This is a series of questions about one small designed protein and the target it is meant to grip. The target is the anti-sigma F factor antagonist from Kyrpidia, a bacterial protein that takes part in the control of spore formation. Every structure and every effect on binding described here is computed, a plausible guess from a prediction model and not a laboratory result.

The target's sequence: MSLEVEAVHRSGVVVARLRGELDHHTSDAVRTKVDALLEETGSIRLLWNLSDLSFMDSSGLGVLLGRYRRISQGGGKMACCGLTAPVRKLLELSGVLRIVPVYEDESSGIAALREA
The binder we start from, 94 residues long: MKKIFKILEKQFEEVYDLLLGLEKNSDEMFEKAFSELVELAKDLKEIGEKEGNEELKEMEKELLDTMLEFVKSDEGIEELQKFMGETIKKFENQ

Co-folded model of the target and the binder:
Amino acid sequence: MSLEVEAVHRSGVVVARLRGELDHHTSDAVRTKVDALLEETGSIRLLWNLSDLSFMDSSGLGVLLGRYRRISQGGGKMACCGLTAPVRKLLELSGVLRIVPVYEDESSGIAALREA
Amino acid sequence: MKKIFKILEKQFEEVYDLLLGLEKNSDEMFEKAFSELVELAKDLKEIGEKEGNEELKEMEKELLDTMLEFVKSDEGIEELQKFMGETIKKFENQ
Repeated sequence: MSLEVEAVHRSGVVVARLRGELDHHTSDAVRTKVDALLEETGSIRLLWNLSDLSFMDSSGLGVLLGRYRRISQGGGKMACCGLTAPVRKLLELSGVLRIVPVYEDESSGIAALREA
Repeated sequence: MKKIFKILEKQFEEVYDLLLGLEKNSDEMFEKAFSELVELAKDLKEIGEKEGNEELKEMEKELLDTMLEFVKSDEGIEELQKFMGETIKKFENQ
């Protein structure tokens, strides 16, 4: 299993771009990179770009929602953009889409998070 | 059918014990607890659909609802723990 993680800070939003597979083997790397940038920037806005994520399991979902809870406790907002079919199905079946908004792309996601 | 309910009961008990031991401000424990809850919900859905069991389907919906309250706040864990405990008792009565 492999995963590439790029975390950047743009316009007051931390953007985490994931490529590959997010599972119990790769979850630690995502947690580490995203948490480090959130701490460094103090940002309370997080956007997950999942457009190149081909697979996610419940361990990966746990990492996403762990960040959701941290961000919400700090008074911030979290969202996703670019869901692939298998990832969308997991998020729908788990009920996560009821609390995490989804946007088409990074531009729309960043704009929405800045308005919140 | 009885074997399936025993399996579900054991799974619920394991997650319930995890939730009872959950320490405040532990992101890693929250992530593991939530991951286990998602797996439990998936099992309820699969078994409920395969067996045509409406009670298991309703349990899955209730589990998802209480899981999301837990995600929103630490205070949501009490409702989740209560749901888990009541559900275990339902399985014991099978």

The starting binder mostly uses its helices 2 and 3. On helix 2, D27 pairs with the target's R67 but also sits near its D35, a like charge. F30 and F34 lie against the target's L65, E31 forms salt bridges with its R31 and R67, S35 and E39 hydrogen-bond to its S58, and K45 rests on its L93. On helix 3, D65 pairs with the target's R98, while L68 and V71 cover its I99. From helix 4, D74 reaches the target's R69.

Each candidate changes the parent sequence, meaning the best design so far. Try to guess each answer before reading it.

Q: F70 sits on the binder's helix 3 and only grazes the target's R69. Label the F70I variant as gain, loss, or neutral with respect to binding.

A: Loss, by prediction, so the parent sequence stays as it is. I70 gains a backbone hydrogen bond to the target's R69, but F34 elsewhere on the binder no longer touches L61. Isoleucine lacks phenylalanine's aromatic ring, which may matter, though the contacts don't settle it.

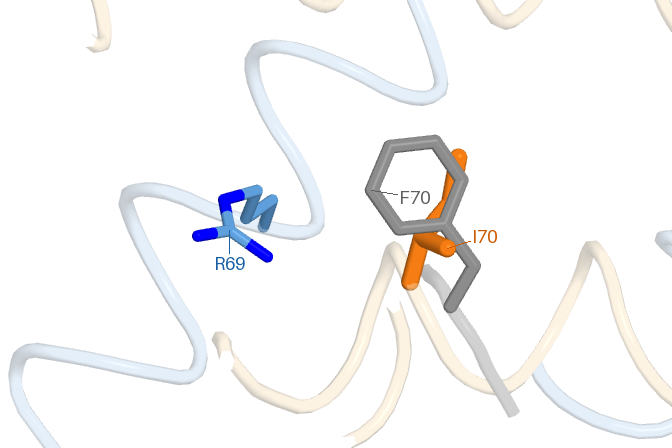
F70I in close-up, with the old side chain in gray, the new one in orange and the target's R69 in blue. Dashes in these pictures mark polar contacts in a single prediction; the text counts only contacts that most of the models share.

Q: S35, on helix 2, hydrogen-bonds to the target's S58 and lies against it. Does S35H hurt the binder's binding?

A: No, binding is predicted to be essentially unchanged, and the parent sequence is kept. H35 hydrogen-bonds to both S58 and S59 of the target. Histidine is larger but still polar, which probably suits these two serines.

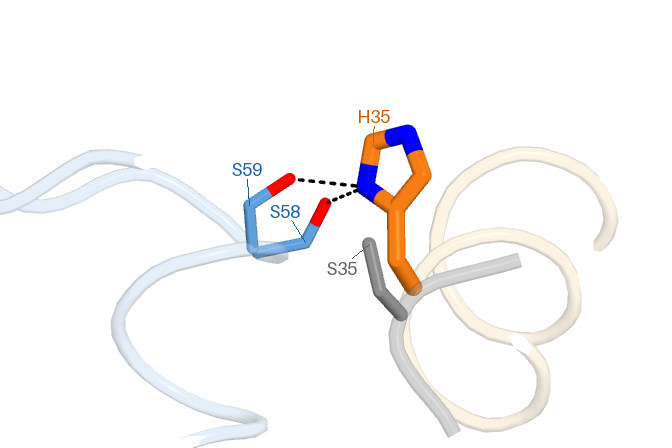
S35H beside the target's S58 and S59.

Q: The next candidate carries E39R, F70M and V71I. E39 hydrogen-bonds to the target's S58, F70 grazes R69, and V71 covers L65, Y68 and I99. Would it be possible for you to tell me how binding shifts, if at all, with this variant?

A: It shifts downward in the prediction, and the parent sequence remains. R39 loses the hydrogen bond and merely brushes S58. M70 still only grazes R69, while I71 keeps its neighbors and adds R69. The lost hydrogen bond may contribute, but the three changes can't be separated.

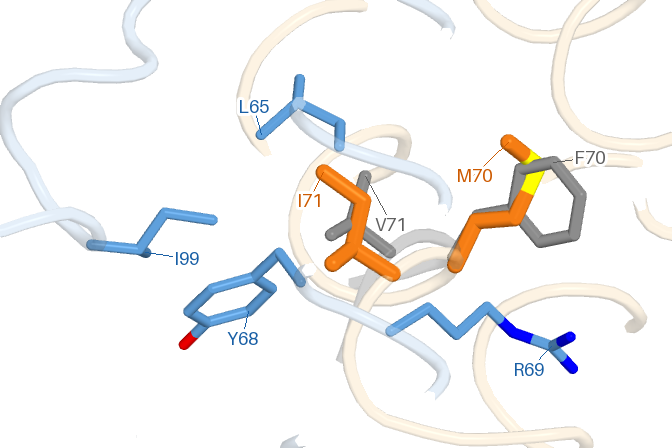
V71I and F70M near the target's L65, Y68, R69 and I99.

Q: K45 lies toward the end of helix 2, against the target's L93. Could you be kind and say whether after K45R the binder attaches to the target better than before?

A: Yes, it is predicted to attach better, and K45R joins the parent sequence. R45 rests on the same L93. Both side chains are positive, so the benefit may come from arginine's larger size.

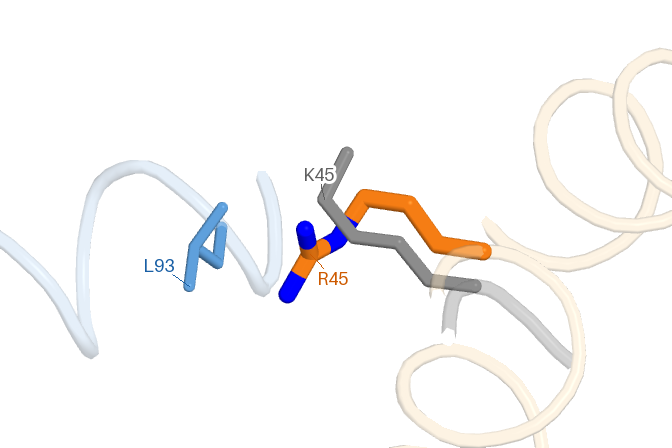
K45R beside the target's L93.

Q: Now E31Y, F70V and V71D arrive together. E31 holds salt bridges with the target's R31 and R67, F70 grazes R69, and V71 covers L65, Y68 and I99. How's binding affected by this trio?

A: Negatively, and by a wide margin in the prediction, so none of it is carried forward. The model doesn't settle on a trustworthy placement for this binder, so its new contacts can't be read. Tyrosine lacks the negative charge that answers two arginines, and aspartate puts a charge where a greasy residue was. Either could be to blame.

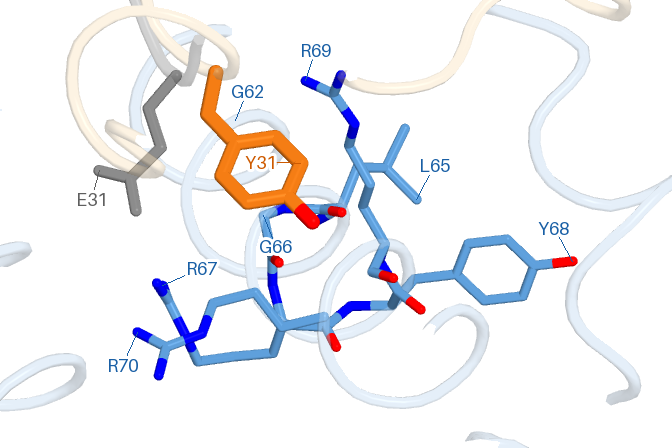
E31Y, with the variant laid onto the earlier design's pose, near the target's G62, L65, G66, R67, Y68, R69 and R70.

Q: F30, on helix 2, lies against the target's L65, G66 and R69. Label the F30L variant as gain, loss, or neutral with respect to binding.

A: Gain, and a large one by prediction; L30 enters the parent sequence. L30 itself touches less, keeping only R69. Elsewhere, the binder's E28 forms a salt bridge with the target's R31, and F70 makes a backbone hydrogen bond to R69. Leucine's smaller size may let the surroundings settle better, but that is only an inference.

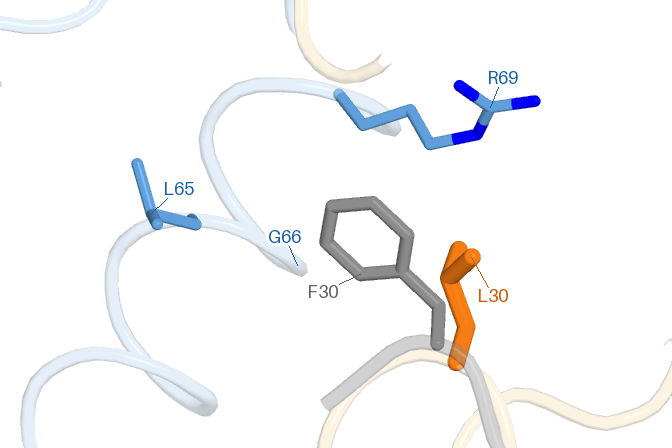
F30L near the target's L65, G66 and R69.

Q: In this parent sequence, S35 hydrogen-bonds to S58 and to the backbone of S58 and S59 on the target. Does S35A hurt the binder's binding?

A: No, the predicted binding is essentially unchanged, and S35 stays. A35 gives up the hydrogen bonds and simply rests on S58. Alanine is small, so it probably fits without disturbing anything.

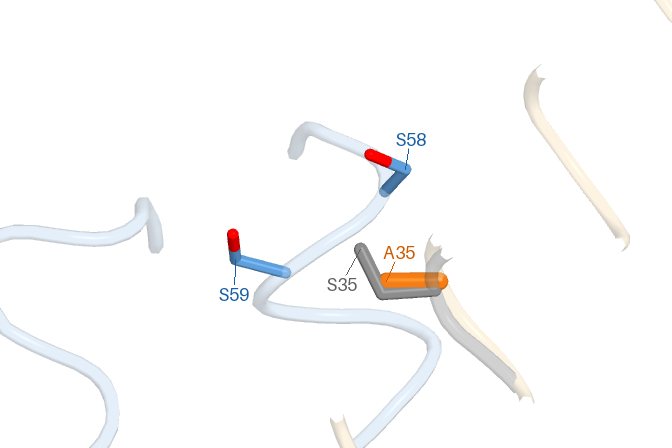
S35A beside the target's S58 and S59.

Q: K72, on helix 3, lies along the target's I99. Would it be possible for you to tell me how binding shifts, if at all, with the K72F variant of this binder?

A: It shifts downward, far downward in the prediction, and the parent sequence is untouched. Yet F72 touches more, reaching Y68 as well as I99, and the binder's M67 now meets L65. The contacts don't explain the drop; trading a charged side chain for a bulky greasy one may carry a cost they don't show.

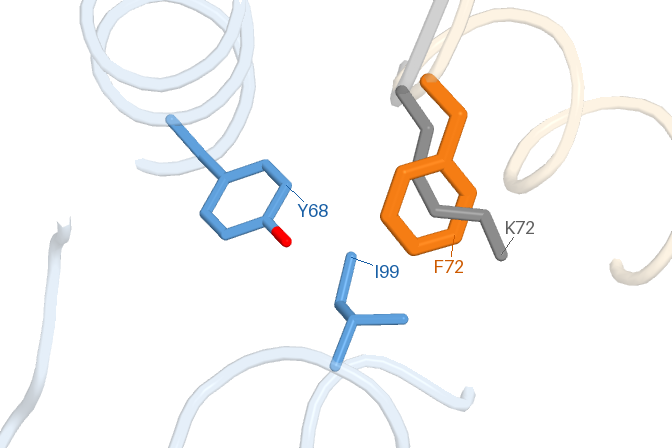
K72F near the target's Y68 and I99.

Q: E31 now gets a change on its own. It forms salt bridges with the target's R31 and R67 and lies against G62 and V63. Could you be kind and say whether after E31L the binder attaches to the target better than before?

A: No, it is predicted to attach far less well, so E31 is retained. The whole binder shifts its pose, and L31 lies against S58, L61, G62 and L65. D27 picks up a salt bridge with R31, while E28 loses its own. Leucine has no charge to offer the two arginines, which likely outweighs its greasy contacts.

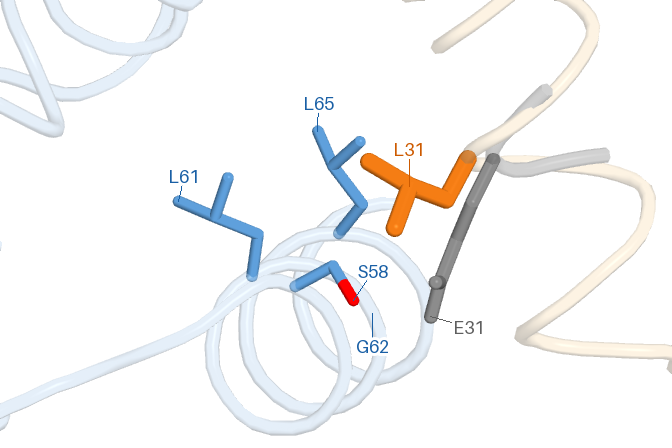
E31L, with the old binder laid onto the new pose, near the target's S58, L61, G62 and L65.

Q: At the same position, with the same salt bridges at stake, how's binding affected by E31R?

A: Negatively, again with a large predicted drop, and E31 remains in place. The pose shifts here too, leaving R31 of the binder against S58, L61 and G62. A positive side chain can't pair with the target's arginines and would be expected to repel them.

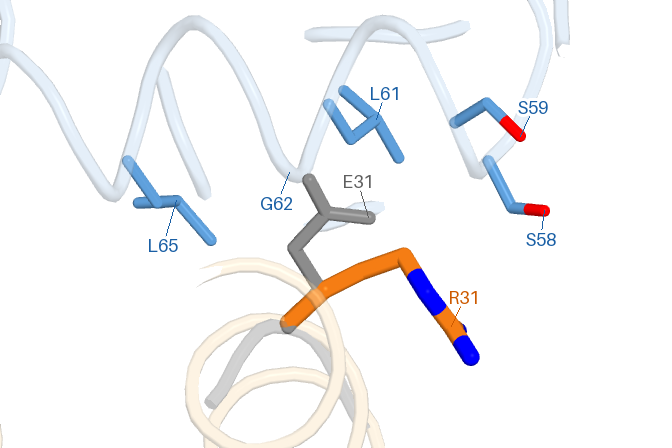
E31R, with the old binder laid onto the new pose, near the target's S58, S59, L61, G62 and L65.

Q: The next candidate combines L30A, D65E and D74M. L30 rests on the target's R69, D65 pairs with R98, and D74 pairs with R69. Label this variant as gain, loss, or neutral with respect to binding.

A: Loss, a large one by prediction, and the parent sequence holds. A30 has no steady contact, E65 only skims R98, and M74 only skims R69. Methionine is uncharged, so it can't replace the salt bridge from D74. How much each change costs is unknown.

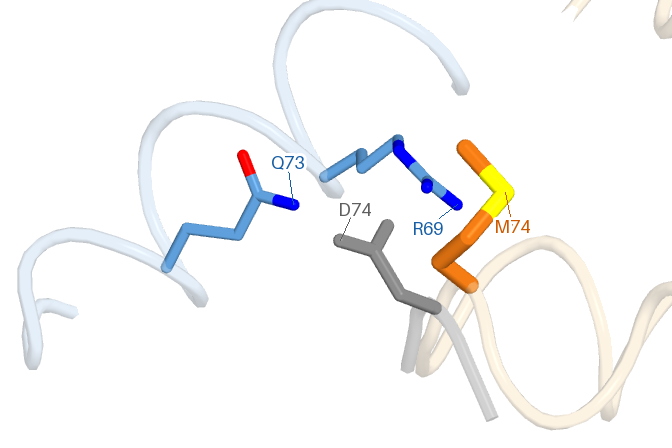
D74M near the target's R69 and Q73.

Q: S35A returns, this time with K42Q and K72Q. S35 hydrogen-bonds to the target's S58 and S59, K42 has no steady contact, and K72 lies on I99. Does this combination hurt the binder's binding?

A: No, binding is predicted to hold about level, and the parent sequence is unchanged. A35 rests on S58, Q42 skims L90, and Q72 still lies on I99. Glutamine is polar like lysine, so these may simply be mild swaps.

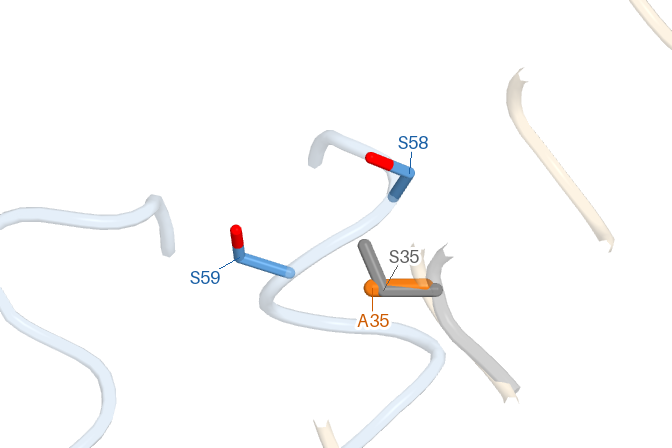
S35A, from the three-change candidate, beside the target's S58 and S59.

Q: R45 lies against the target's L93. Would it be possible for you to tell me how binding shifts, if at all, with the R45K variant of this binder?

A: It shifts downward, the model predicts, so R45 stays. K45 only skims L93. The positive charge is the same, so arginine's greater size again looks like the useful difference.

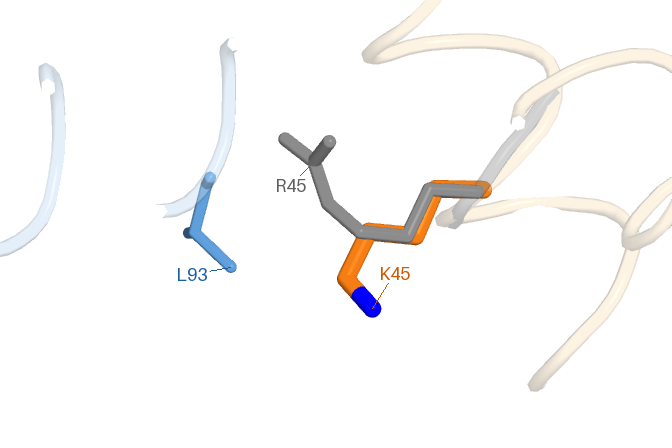
R45K beside the target's L93.

Q: S35 still hydrogen-bonds to the target's S58 and S59. Could you be kind and say whether after S35L the binder attaches to the target better than before?

A: No, it is predicted to attach far less well, and the parent sequence keeps its serine. L35 lies against both serines but can't hydrogen-bond to them through its side chain. E28's salt bridge with R31 and V38's contact with S58 also vanish. A side chain both bulky and greasy probably suits this polar spot poorly.

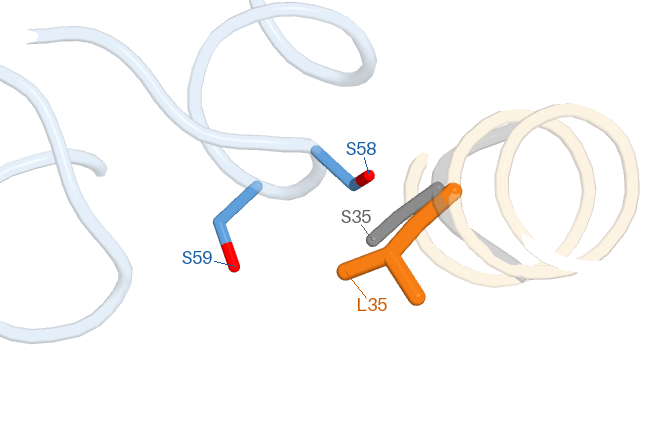
S35L beside the target's S58 and S59.

Q: E31D, E58K and L64V come together. E31 pairs with the target's R31 and R67, E58 on helix 3 has no steady contact, and L64 lies against S94. How's binding affected by this set?

A: Positively, according to the prediction, and all three changes enter the parent sequence. D31 keeps both salt bridges, K58 still touches nothing steadily, and V64 lightly meets S94, G95 and R98. R45 also gains a hydrogen bond to the backbone of L93, though several contacts with S58 are lost. Aspartate preserves the negative charge, but no single change can claim the gain.

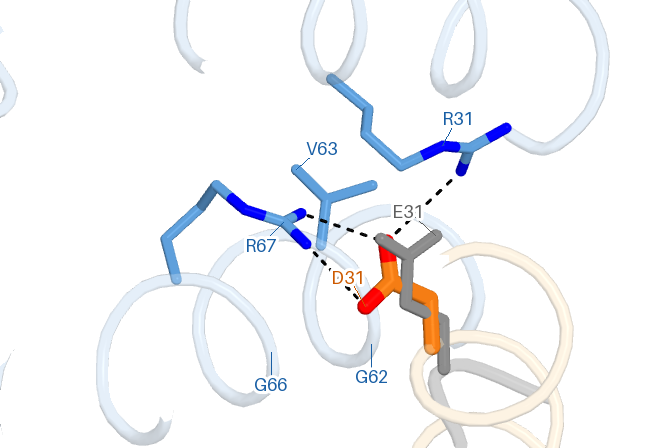
E31D near the target's R31, G62, V63, G66 and R67.

Q: K24 sits in a loop just before helix 2, without steady contact. Label the K24L variant as gain, loss, or neutral with respect to binding.

A: Gain, by prediction, and L24 becomes part of the parent sequence. The new side chain only skims the target's R69, too little to explain much. Removing a positive charge from the neighborhood of an arginine may help.

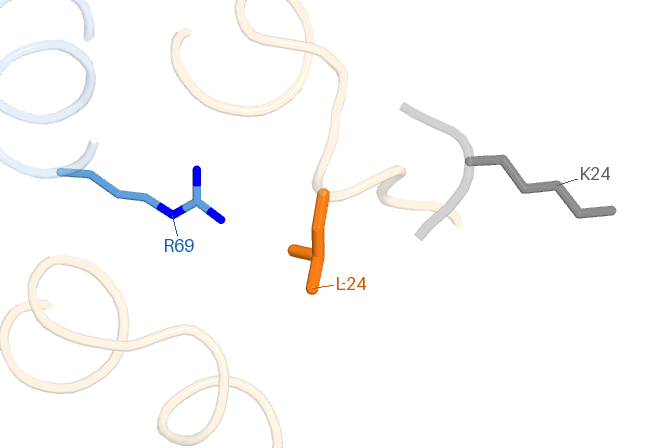
K24L, with the old binder laid onto the new pose, near the target's R69.

Q: This candidate brings L24T, D27R and D31E. L24 skims the target's R69, D27 sits near the like-charged D35, and D31 pairs with R31 and R67. Does this trio hurt the binder's binding?

A: Yes, it is predicted to hurt binding, and the parent sequence stands. T24 loses its light contact, while E31 keeps both salt bridges. R27 leaves the acidic D35 problem only to lie against R70, another like charge. That repulsion may contribute, but the changes are not tested separately.

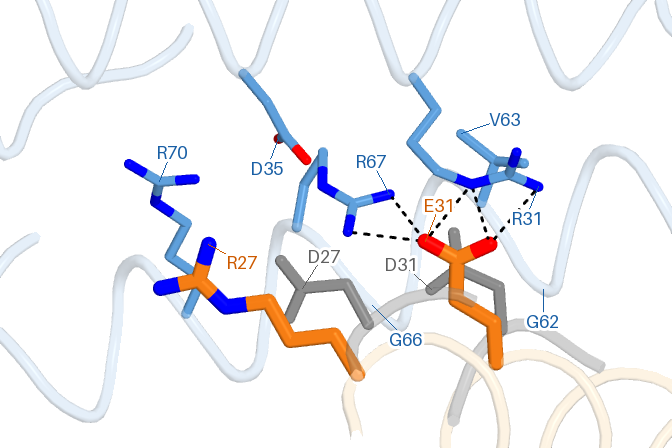
D31E and D27R near the target's R31, D35, G62, V63, G66, R67 and R70.

Q: E54, on helix 3, has no steady contact with the target. Would it be possible for you to tell me how binding shifts, if at all, with the E54K variant of this binder?

A: It doesn't shift, as far as the model can tell, and E54 stays. K54 has no steady contact either. Reversing a charge this far from the target probably matters little.

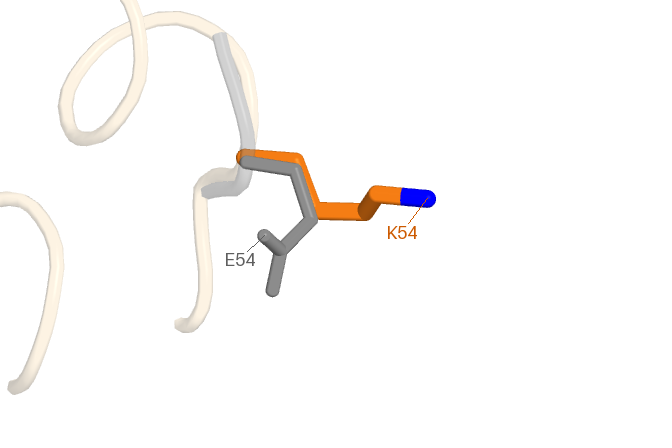
E54K, with no target residue close enough to be drawn.

Q: S35 hydrogen-bonds to the target's S58 and S59 in the current parent sequence too. Could you be kind and say whether after S35A the binder attaches to the target better than before?

A: No, about as before, by prediction, and the serine is kept. A35 lightly touches S58, S59 and G62. As a small residue it seems to be tolerated, even without the hydrogen bonds.

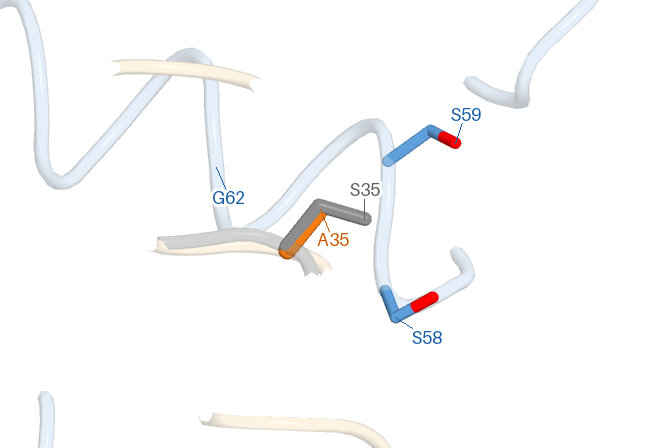
S35A near the target's S58, S59 and G62.

The best design overall is therefore the parent sequence that includes K24L. It differs from the start by K24L, F30L, E31D, K45R, E58K and L64V, and its predicted binding is far better than the starting design's.

The final sequence: MKKIFKILEKQFEEVYDLLLGLELNSDEMLDKAFSELVELAKDLREIGEKEGNEELKKMEKELVDTMLEFVKSDEGIEELQKFMGETIKKFENQ

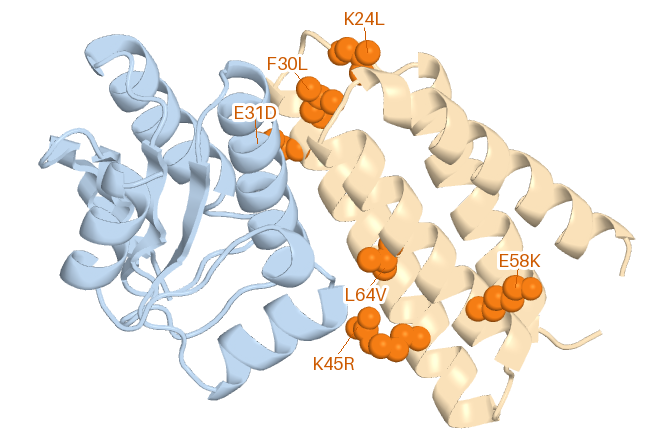
The whole final complex, with the target in pale blue, the binder in pale orange, and the side chains that differ from the start as orange spheres.

Q: So what does this target want from a binder?

A: The predictions favor a negative side chain at position 31, facing the target's R31 and R67. Leucine and arginine there each do far worse alone, and tyrosine fails in a mixed candidate. Aspartate appears in a gain, but shared with two other changes, so its edge over glutamate is unproven.

At position 30, leucine is favored over phenylalanine; alanine appears only in a poor combination. At position 45, arginine is favored over lysine against L93, a preference seen in both directions. Position 35, facing S58 and S59, accepts serine, alanine or histidine, but not leucine, so bulky greasy side chains are best avoided there.

On helix 3, F70 is better left alone than made isoleucine, and a large aromatic at position 72 is best avoided, while glutamine there appears harmless in combination. L68 and V71 supply greasy contact around I99, and D65 and D74 pair with R98 and R69; changes at 65, 71 and 74 appear only in losing combinations, so keeping those residues is a cautious choice, not a proven rule. Leucine at position 24 is favored over lysine, for reasons the contacts leave open.